The target was a HAD family phosphatase from Simkania.

Target sequence: MYFRKFFLTLMTSSALFATSNTVLFDFGGVMTGEPNRVLVMNFLCESLELMPSEFEKANLEKRQAFLEHGINDLQFWLEYASKHNISLPKEWEQEFKGVLKNAIGINDEMYALVEELKSKKIPVALLSNIDKRLSTILRELDLYYPFEPCLLSCDIGAEKPDLRAYEVALNHLNTPAHQIVFFDDREENIEAAKQAGLDAILFESAAQAREELAKRNLL

Starting binder sequence: VSLEELEEFYEEVKNSKDKNAKDLIEILMELIEELIEENKDNEDLKEFFEDIKFAVDIMWEHIEEGEYDEKEALQYLAYYVIELINKLKKEEK

This is the structural model for those sequences.
């Protein structure tokens, strides 16, 4: 019983209890910065020649298409253009994906940090509060690629700071909670993670995250 | 309704910390209704302002249904204010 070894040690010198071995990240506010959603509206209105009311009305159709048929945002707009006989440049989908990435505000320094952890064979996982629609966009953009497991609240049926979200994460990671370093930018999520036994750190920056990981011999 | 009034409202939307998007939508709707009345004899401007009004009205439905969160709604609201400003600037030339 791994928990009993930790409890019974008077002076922790064991690598199993003193050495973190897994990093769990939040997505929003950690892997991303400040969103700029207007970039998406500008691109769609310009490239599809939509008036503002046409854009908002199409978003009603988009919502219904997702709810009724699971049609994601990228698929919806491609089908919208086809349905309305709008010719799109061959590069349109690639360009739209680029606009979506810019609108999300990707934190390049954090992706570089995660790639460094992966190069060192350190397990890197995600625990994110997100709805099904937005997570589908992030999957289409291949933004979850470095995380295994990728635990999304819409998939697991629990969200931070509910302790059930951390319990699900612990079950998937199959490692003692105190060996998991958890980064999240929200204080209530950090507090709940500590209650679940995680080594939780309030995220401030990629530089701060690097320092905390270095202290734990993970960088 | 003047360019200065719209520019002041734009800054209010950008710096909003105490108002939710629905409150700001109500204010914008009133401003647009004044713009429509003031320009009722200019068919191009009237049609443009009516289109923005319809878009902003649909945003209310998006917020109530949870399609737009508060931050997203504020960003789109600011965009529509800029569209009004740009349209009026274009007409001055």
């Amino acid at each position: 019983m791994y928990f009993r070894k930790f409890f019974l040690t008077l002076m922790t010198s064991s690598a199993l209890f003193a050495t973190s071995n897994t990093v769990l990240f939040d997505f929003g506010g950690v892997m991303t910065g400040e969103p700029n959603r207007v970039l998406v509206m500008n691109f769609l209105c310009e490239s599809l020649e939509l008036m503002p009311s046409e854009f908002e009305k199409a978003n009603l159709e988009k919502r219904q298409a997702f709810l009724e048929h699971g049609i994601n945002d990228l698929q919806f707009w491609l089908e919208y253009a086809s349905k309305h006989n709008i010719s799109l440049p061959k590069e349109w989908e690639q360009e739209f994906k680029g606009v979506l990435k810019n609108a999300i505000g990707i934190n390049d320094e954090m992706y570089a940090l995660v790639e460094e952890l992966k190069s060192k064979k350190i397990p890197v996982a995600l625990l994110s509060n997100i709805d099904k629609r937005l997570s589908t966009i992030l999957r289409e953009l291949d933004l979850y690629y470095p995380f295994e497991p990728c635990l999304l609240s819409c998939d697991i049926g629990a969200e931070k700071p509910d302790l059930r979200a951390y319990e699900v994460a612990l079950n998937h990671l199959n490692t003692p909670a105190h060996q998991i370093v958890f980064f999240d930018d929200r204080e209530e999520n950090i507090e709940a993670a500590k209650q679940a036994g995680l080594d939780a750190i309030l995220f401030e920056s990629a530089a701060q995250a690097r320092e905390e990981l270095a202290k734990r011999n993970l960088l | 309704v003047s360019l200065e009034e719209l520019e002041e409202f734009y800054e209010e939307v950008k710096n909003s910390k105490d108002k939710n998007a629905k409150d700001l939508i109500e204010i914008l709707m009133e401003l647009i209704e004044e713009l429509i009345e003031e320009n009722k004899d200019n068919e191009d401007l009237k049609e443009f302002f009516e289109d923005i009004k319809f878009a902003v009205d649909i945003m209310w439905e998006h917020i109530e249904e949870g399609e737009y969160d508060e931050k997203e709604a504020l960003q789109y609201l600011a965009y529509y204010v800029i569209e009004l400003i740009n349209k009026l600037k274009k007409e001055e030339k």

No measurements stand behind this account; every structure and every effect on binding is a prediction.

The first variant put tyrosine in place of the binder's Glu67 and threonine in place of Asp69, both in the loop between helices 3 and 4. Glu67 had formed salt bridges with target Arg63 and Arg133, and Asp69 with target Arg37. Computed binding went down. Tyr67 rested against Arg63, but Thr69 made no lasting contact. Removing both acids beside these arginines may have cost more than the ring returned.

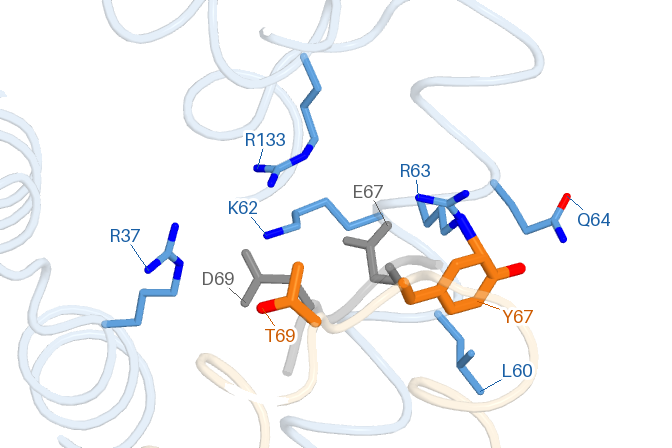
Tyrosine in place of Glu67 and threonine in place of Asp69 near target Arg37, Arg63 and Arg133, with old side chains gray, new ones orange and target residues blue. Only one of the repeated predictions is pictured each time, with dashes for its possible hydrogen bonds; the text counts only contacts that most of the models share.

The starting design next received glutamate in place of Asp51 and alanine in place of Tyr68. On helix 3, Asp51 had touched target Met51 and hydrogen-bonded to Ser53; in the loop, Tyr68 had hydrogen-bonded to target Glu56 and Asn59. This variant was expected to be a much weaker binder. No reliable bound arrangement emerged. Alanine cannot supply tyrosine's hydroxyl or ring, a plausible cause, though the mutations were not separated.

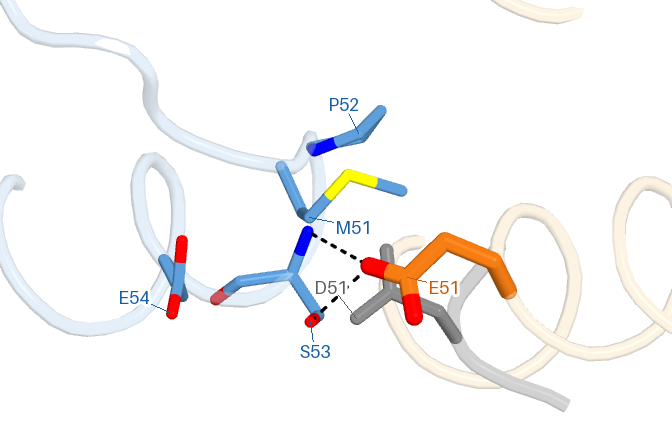
Glutamate in place of Asp51, with target Met51, Pro52 and Ser53.

Another variant had tyrosine in place of Phe48 and leucine in place of Ile58, both on helix 3. Phe48 had no steady partner on the target, whereas Ile58 lay against its Glu56, Lys57 and Leu60. Computed binding hardly moved. Tyr48 stayed out of contact, Leu58 kept Glu56 and Lys57 but missed Leu60, and the binder's Glu65 lost its salt bridge to target Arg63. Those losses apparently mattered little.

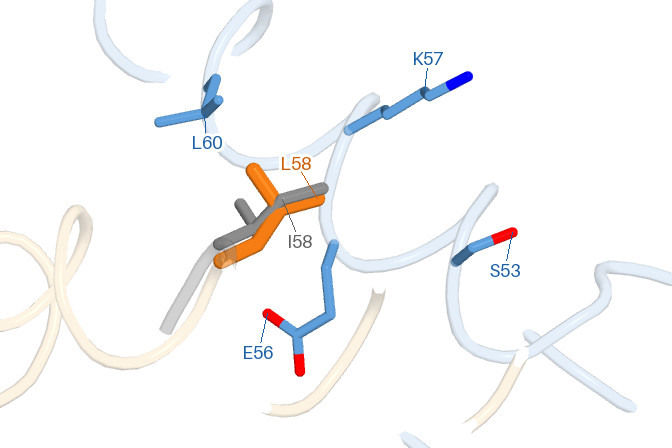
Leucine in place of Ile58, with target Glu56, Lys57 and Leu60.

Glutamate in place of Asp51 was then paired with tryptophan in place of Phe54, on the same helix. Asp51 had gripped target Ser53 beside Met51, and Phe54 had leaned on that serine too. The result was expected to be a weaker binder. Glu51 retained the hydrogen bonds and added target Pro52, while Trp54 still touched only Ser53, so the contacts did not explain the decline.

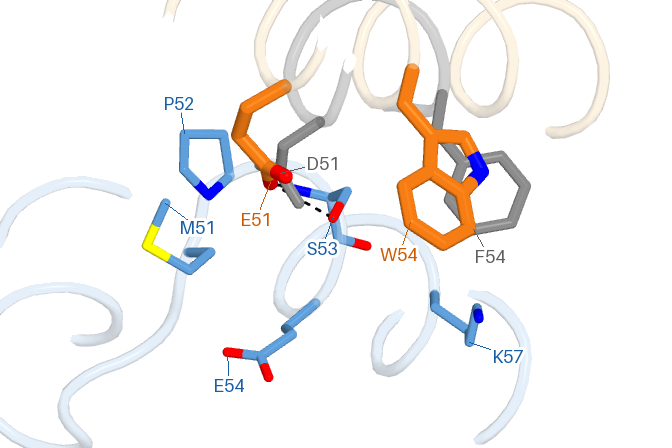
Glutamate in place of Asp51 and tryptophan in place of Phe54, with target Met51, Pro52, Ser53 and Lys57.

On helix 4 came phenylalanine in place of Tyr76 and alanine in place of Val81. Tyr76 had nestled against target Arg37, Val38 and Met41; Val81 had no regular contact with the target. Computed binding went up, and this variant became the current lead. Phe76 kept those neighbors and also reached target Phe55, Ala81 remained out of contact, and the binder's Glu65 lost its salt bridge to Arg63. A ring without a hydroxyl may suit this largely nonpolar patch, although an indirect contribution from Ala81 was possible.

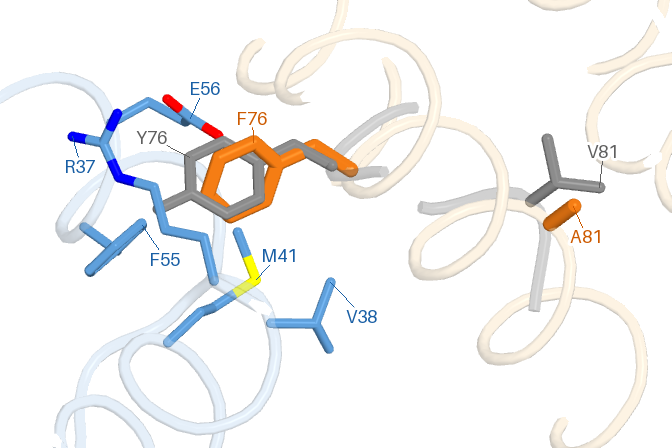
Phenylalanine in place of Tyr76 and alanine in place of Val81, with target Arg37, Val38, Met41 and Phe55.

The current lead then took a single mutation, glutamate in place of Phe54, whose ring had touched only target Ser53. The variant was expected to be a stronger binder and was carried forward. The new glutamate kept that contact and formed a salt bridge with target Lys57. This polar spot seemed to want a complementary charge more than aromatic bulk.

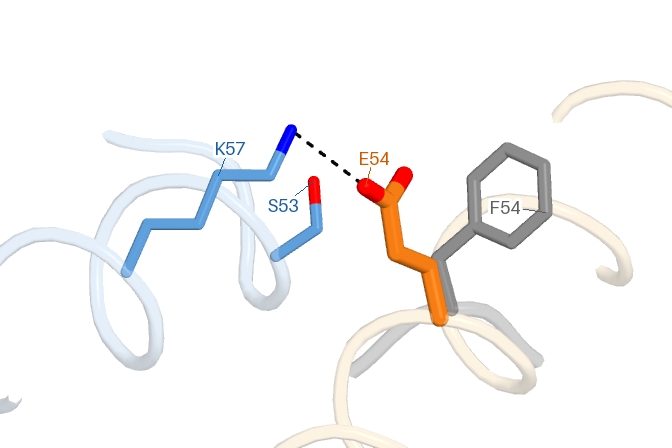
Glutamate in place of Phe54, with target Ser53 and Lys57.

Histidine in place of Gly66, in the loop, was combined with arginine in place of Phe76. The glycine had only grazed target Arg63, while Phe76 had covered target Arg37, Val38 and Met41. Computed binding fell. His66 lay against Arg63, and Arg76 left the nonpolar patch for a salt bridge with target Glu56. The binder's His62 lost its hydrogen bonds to that glutamate, suggesting that the new charge disturbed an existing network.

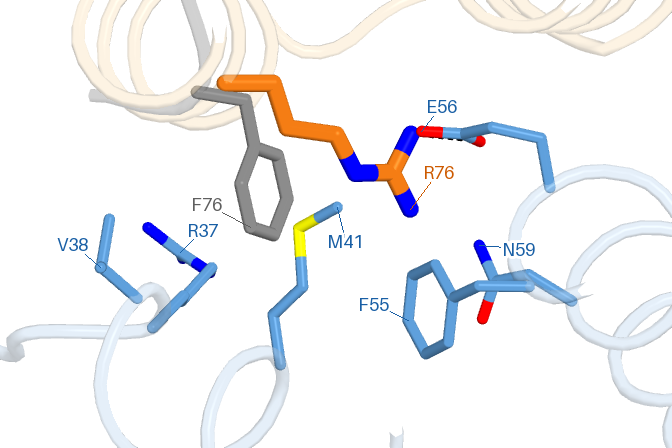
Arginine in place of Phe76, with target Arg37, Val38, Met41 and Glu56.

The next variant carried glutamine in place of Lys71 and isoleucine in place of Tyr79, both on helix 4. Lys71 had paired with target Glu34; Tyr79 had touched target Val38 and Met41 and hydrogen-bonded to Asn42. Against the current lead, computed binding dropped sharply. Gln71 made no steady contact, and Ile79 touched Arg37, Val38 and Met41 without the hydrogen bond. The binder's Tyr68 also lost its packing against Arg37 and Glu56. The missing salt bridge or a poorly fitting branched side chain could have been responsible.

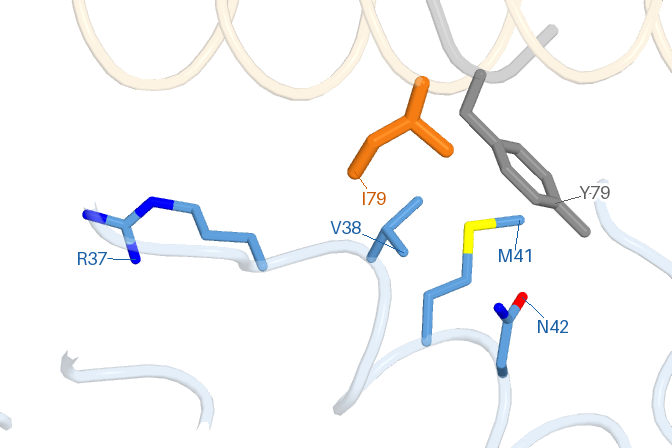
Isoleucine in place of Tyr79, with target Arg37, Val38, Met41 and Asn42.

Glycine in place of Glu65, at the end of helix 3, came with isoleucine in place of Gln75 on helix 4. Glu65 had hydrogen-bonded through its backbone to target Arg63, and Gln75 to the backbone of target Pro35 and Arg37. A much weaker binder was expected from this pair. Gly65 fell out of contact and Ile75 merely touched Arg37. Isoleucine cannot replace an amide's hydrogen bonds, and glycine may also have loosened the helix end.

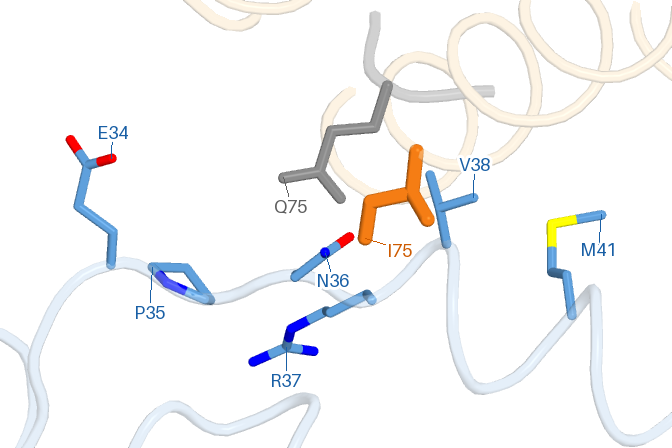
Isoleucine in place of Gln75, with target Pro35, Asn36 and Arg37.

A further variant had lysine in place of Glu61, on helix 3, and asparagine in place of Tyr68. Glu61 had rested on target Leu60; Tyr68 had touched target Arg37 and bonded to Glu56 and Asn59. Computed binding went down. Lys61 found no stable partner, Asn68 bonded to target Arg63 instead, and the binder's His62 lost its hydrogen bonds to Glu56. Asparagine was probably too short to do the tyrosine's job, though the charge reversal could also have contributed.

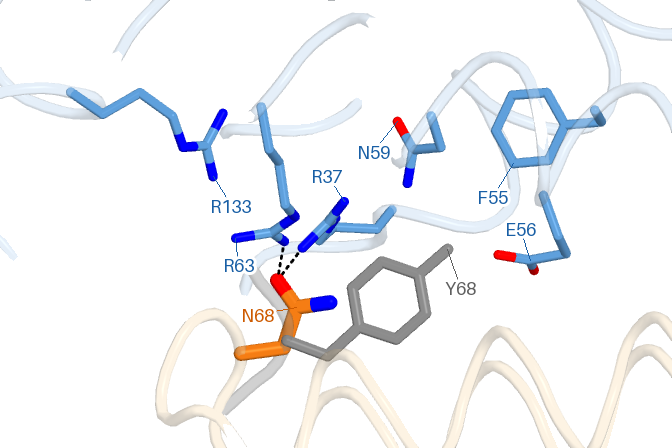
Asparagine in place of Tyr68, with target Arg37, Glu56, Asn59 and Arg63.

Leucine in place of Ile58 returned, now with aspartate in place of Glu72 on helix 4. Ile58 had contacted target Glu56, Lys57 and Leu60, and Glu72 had formed a salt bridge with target Arg37. The variant was expected to bind about as well as the current lead, which stayed. Leu58 again missed Leu60, while Asp72 preserved the salt bridge, suggesting that charge counted for more than length at position 72.

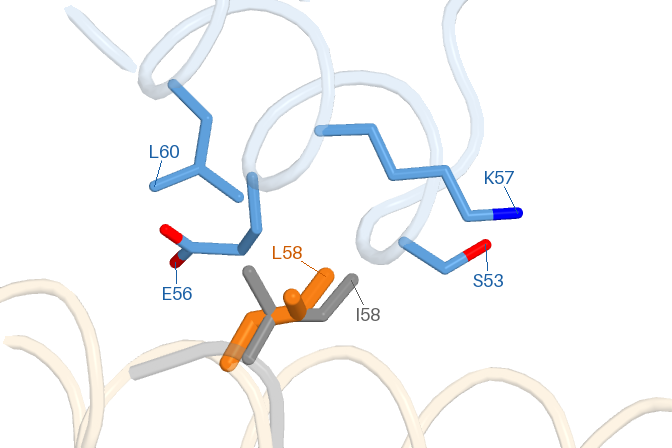
Leucine in place of Ile58, with target Glu56, Lys57 and Leu60.

Tyrosine in place of Glu67 was next joined by leucine in place of Phe76. In the current lead, Glu67 had salt bridges with target Arg37 and Lys62, and Phe76 sat on target Arg37, Val38 and Met41. This combination was expected to be a weaker binder. Tyr67 touched target Arg63 and bonded to it through the backbone. Leu76 missed Val38, and the binder's His62 and Tyr68 each lost some hold on target Glu56. Leucine may have filled the patch less well than a ring.

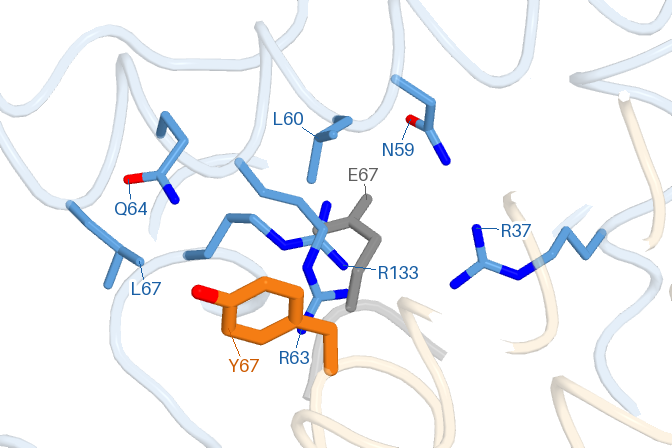
Tyrosine in place of Glu67, with target Arg37, Leu60, Arg63 and Gln64.

Serine in place of Ala55, on helix 3, was tested with leucine in place of Glu72. Ala55 had sat against target Pro52, and Glu72 had paired with target Arg37. Computed binding went down steeply. Ser55 added a hydrogen bond to the backbone of target Ser53, but Leu72 could only lie against Arg37, and the binder's Tyr68 lost its bond to Asn59. The missing charge was a likely cause, although a hydroxyl at the close-fitting position 55 might also have hurt.

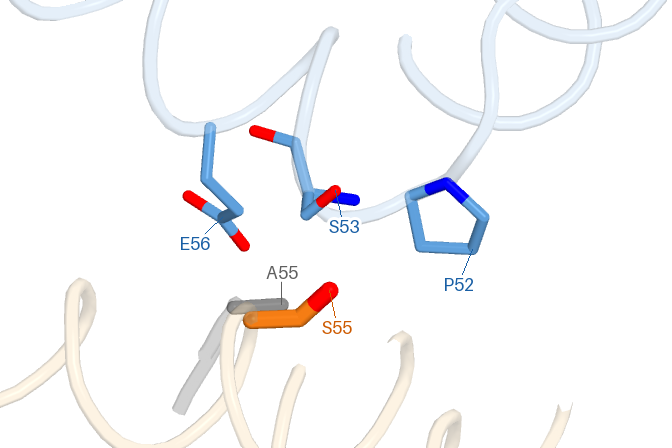
Serine in place of Ala55, with target Pro52, Ser53 and Glu56.

Phenylalanine in place of Tyr79 was tried alone. The tyrosine had touched target Val38 and Met41 and hydrogen-bonded to Asn42. Computed binding stayed essentially level, and the current lead was kept. Phe79 retained the nonpolar contacts, so the bond to Asn42 appeared dispensable.

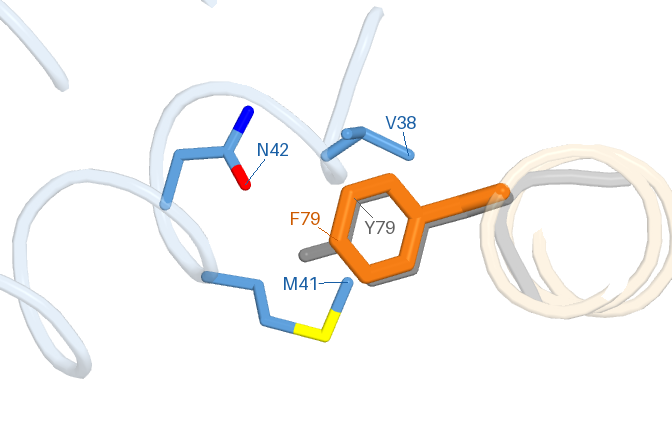
Phenylalanine in place of Tyr79, with target Val38, Met41 and Asn42.

Another variant combined tyrosine in place of Glu67 with alanine in place of Tyr79. Glu67 had paired with target Arg37 and Lys62, while Tyr79 had reached target Val38, Met41 and Asn42. It was expected to be a stronger binder and became the current lead. Tyr67 now spread across the target's Leu60, Arg63, Gln64 and Leu67, with a backbone hydrogen bond to Arg63. Ala79 touched only Val38, and the binder's Phe76 and Tyr80 gained packing against target Phe55 and Glu56, respectively. Since Tyr67 had also appeared in variants predicted to be weaker, its value seemed to depend on context; the small alanine may have let the binder settle closer.

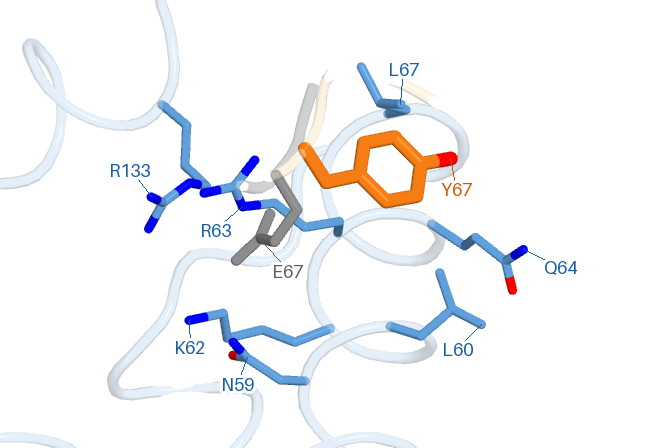
Tyrosine in place of Glu67, with target Leu60, Arg63, Gln64 and Leu67.

That lead received leucine in place of Tyr80 and alanine in place of Glu91, both on helix 4. Tyr80 had lain against target Met41 and Pro52 and hydrogen-bonded to Glu56; Glu91 had no steady contact. Computed binding fell a long way. Leu80 touched only Pro52 and Ser53, Ala91 remained out of contact, and the binder's His62 lost its bond to the Glu56 backbone. The contacts pointed toward position 80.

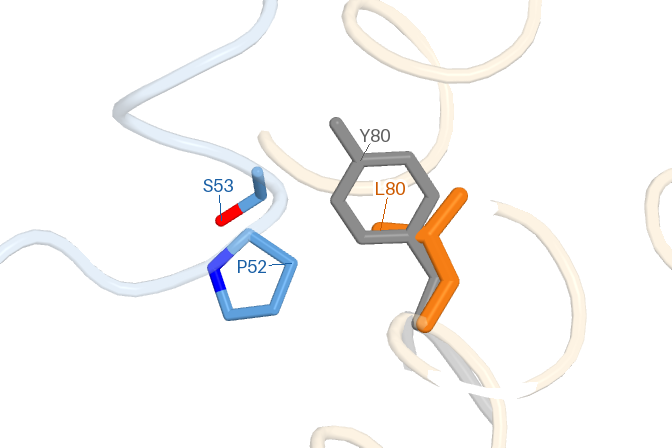
Leucine in place of Tyr80, with target Pro52 and Ser53 and the old binder overlaid on the new pose.

Leucine in place of Tyr80 was also made by itself, replacing the residue that had spanned target Met41, Pro52 and Glu56. It was expected to be a much weaker binder than the current lead. Leu80 again reached only Pro52 and Ser53, the binder shifted, and its Asp51 lost the hydrogen bonds to Ser53. This mutation was therefore sufficient for a large predicted loss, probably because the tyrosine's ring and hydroxyl held the binder in register.

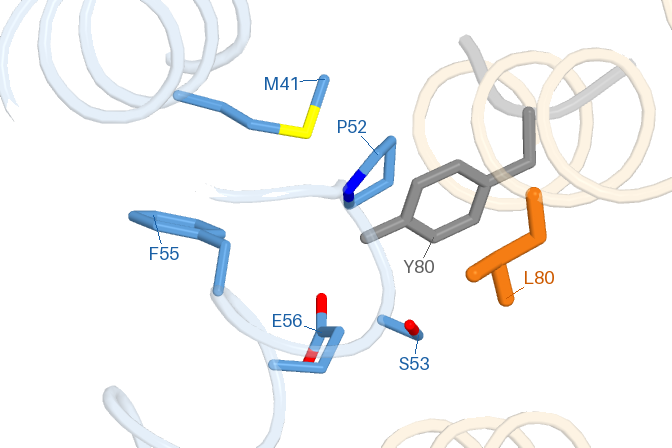
Leucine in place of Tyr80, with target Met41, Pro52, Ser53 and Glu56.

The best design overall carried Glu54, Tyr67, Phe76, Ala79 and Ala81. It had a confidently modelled interface and was expected to be a much stronger binder than the start.

Final binder sequence: VSLEELEEFYEEVKNSKDKNAKDLIEILMELIEELIEENKDNEDLKEFFEDIKEAVDIMWEHIEEGYYDEKEALQFLAAYAIELINKLKKEEK

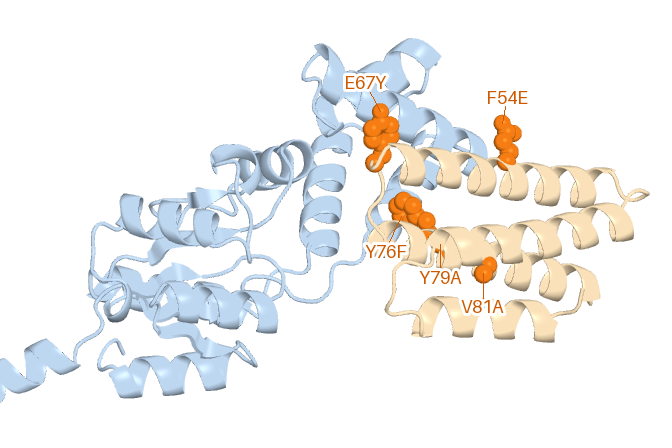
The final complex, with the target pale blue, the binder pale orange and side chains that differ from the start as orange spheres.

The predictions favored a binder that surrounded target Glu56 with hydrogen bonds from Tyr80, Tyr68 and His62, and covered the target's Val38, Met41 and Phe55 with phenylalanine at position 76. They favored acids at binder position 54, near target Lys57, and at 72, facing Arg37, where either length served. Asp51 and Ala55 beside target Pro52 and Ser53, and Gln75 against the backbone of Pro35 and Arg37, completed the preferred arrangement. Tyrosine at 67, lying along target Leu60 to Leu67, was favored only in the variant with alanine at 79, while position 58 accepted isoleucine or leucine.

The clearest thing to avoid was leucine at binder position 80. On less direct evidence from paired mutations, the predictions also disfavored shortening Tyr68, arginine or leucine at 76, nonpolar side chains at 72 or 75, tryptophan at 54, and glutamine at 71 together with isoleucine at 79.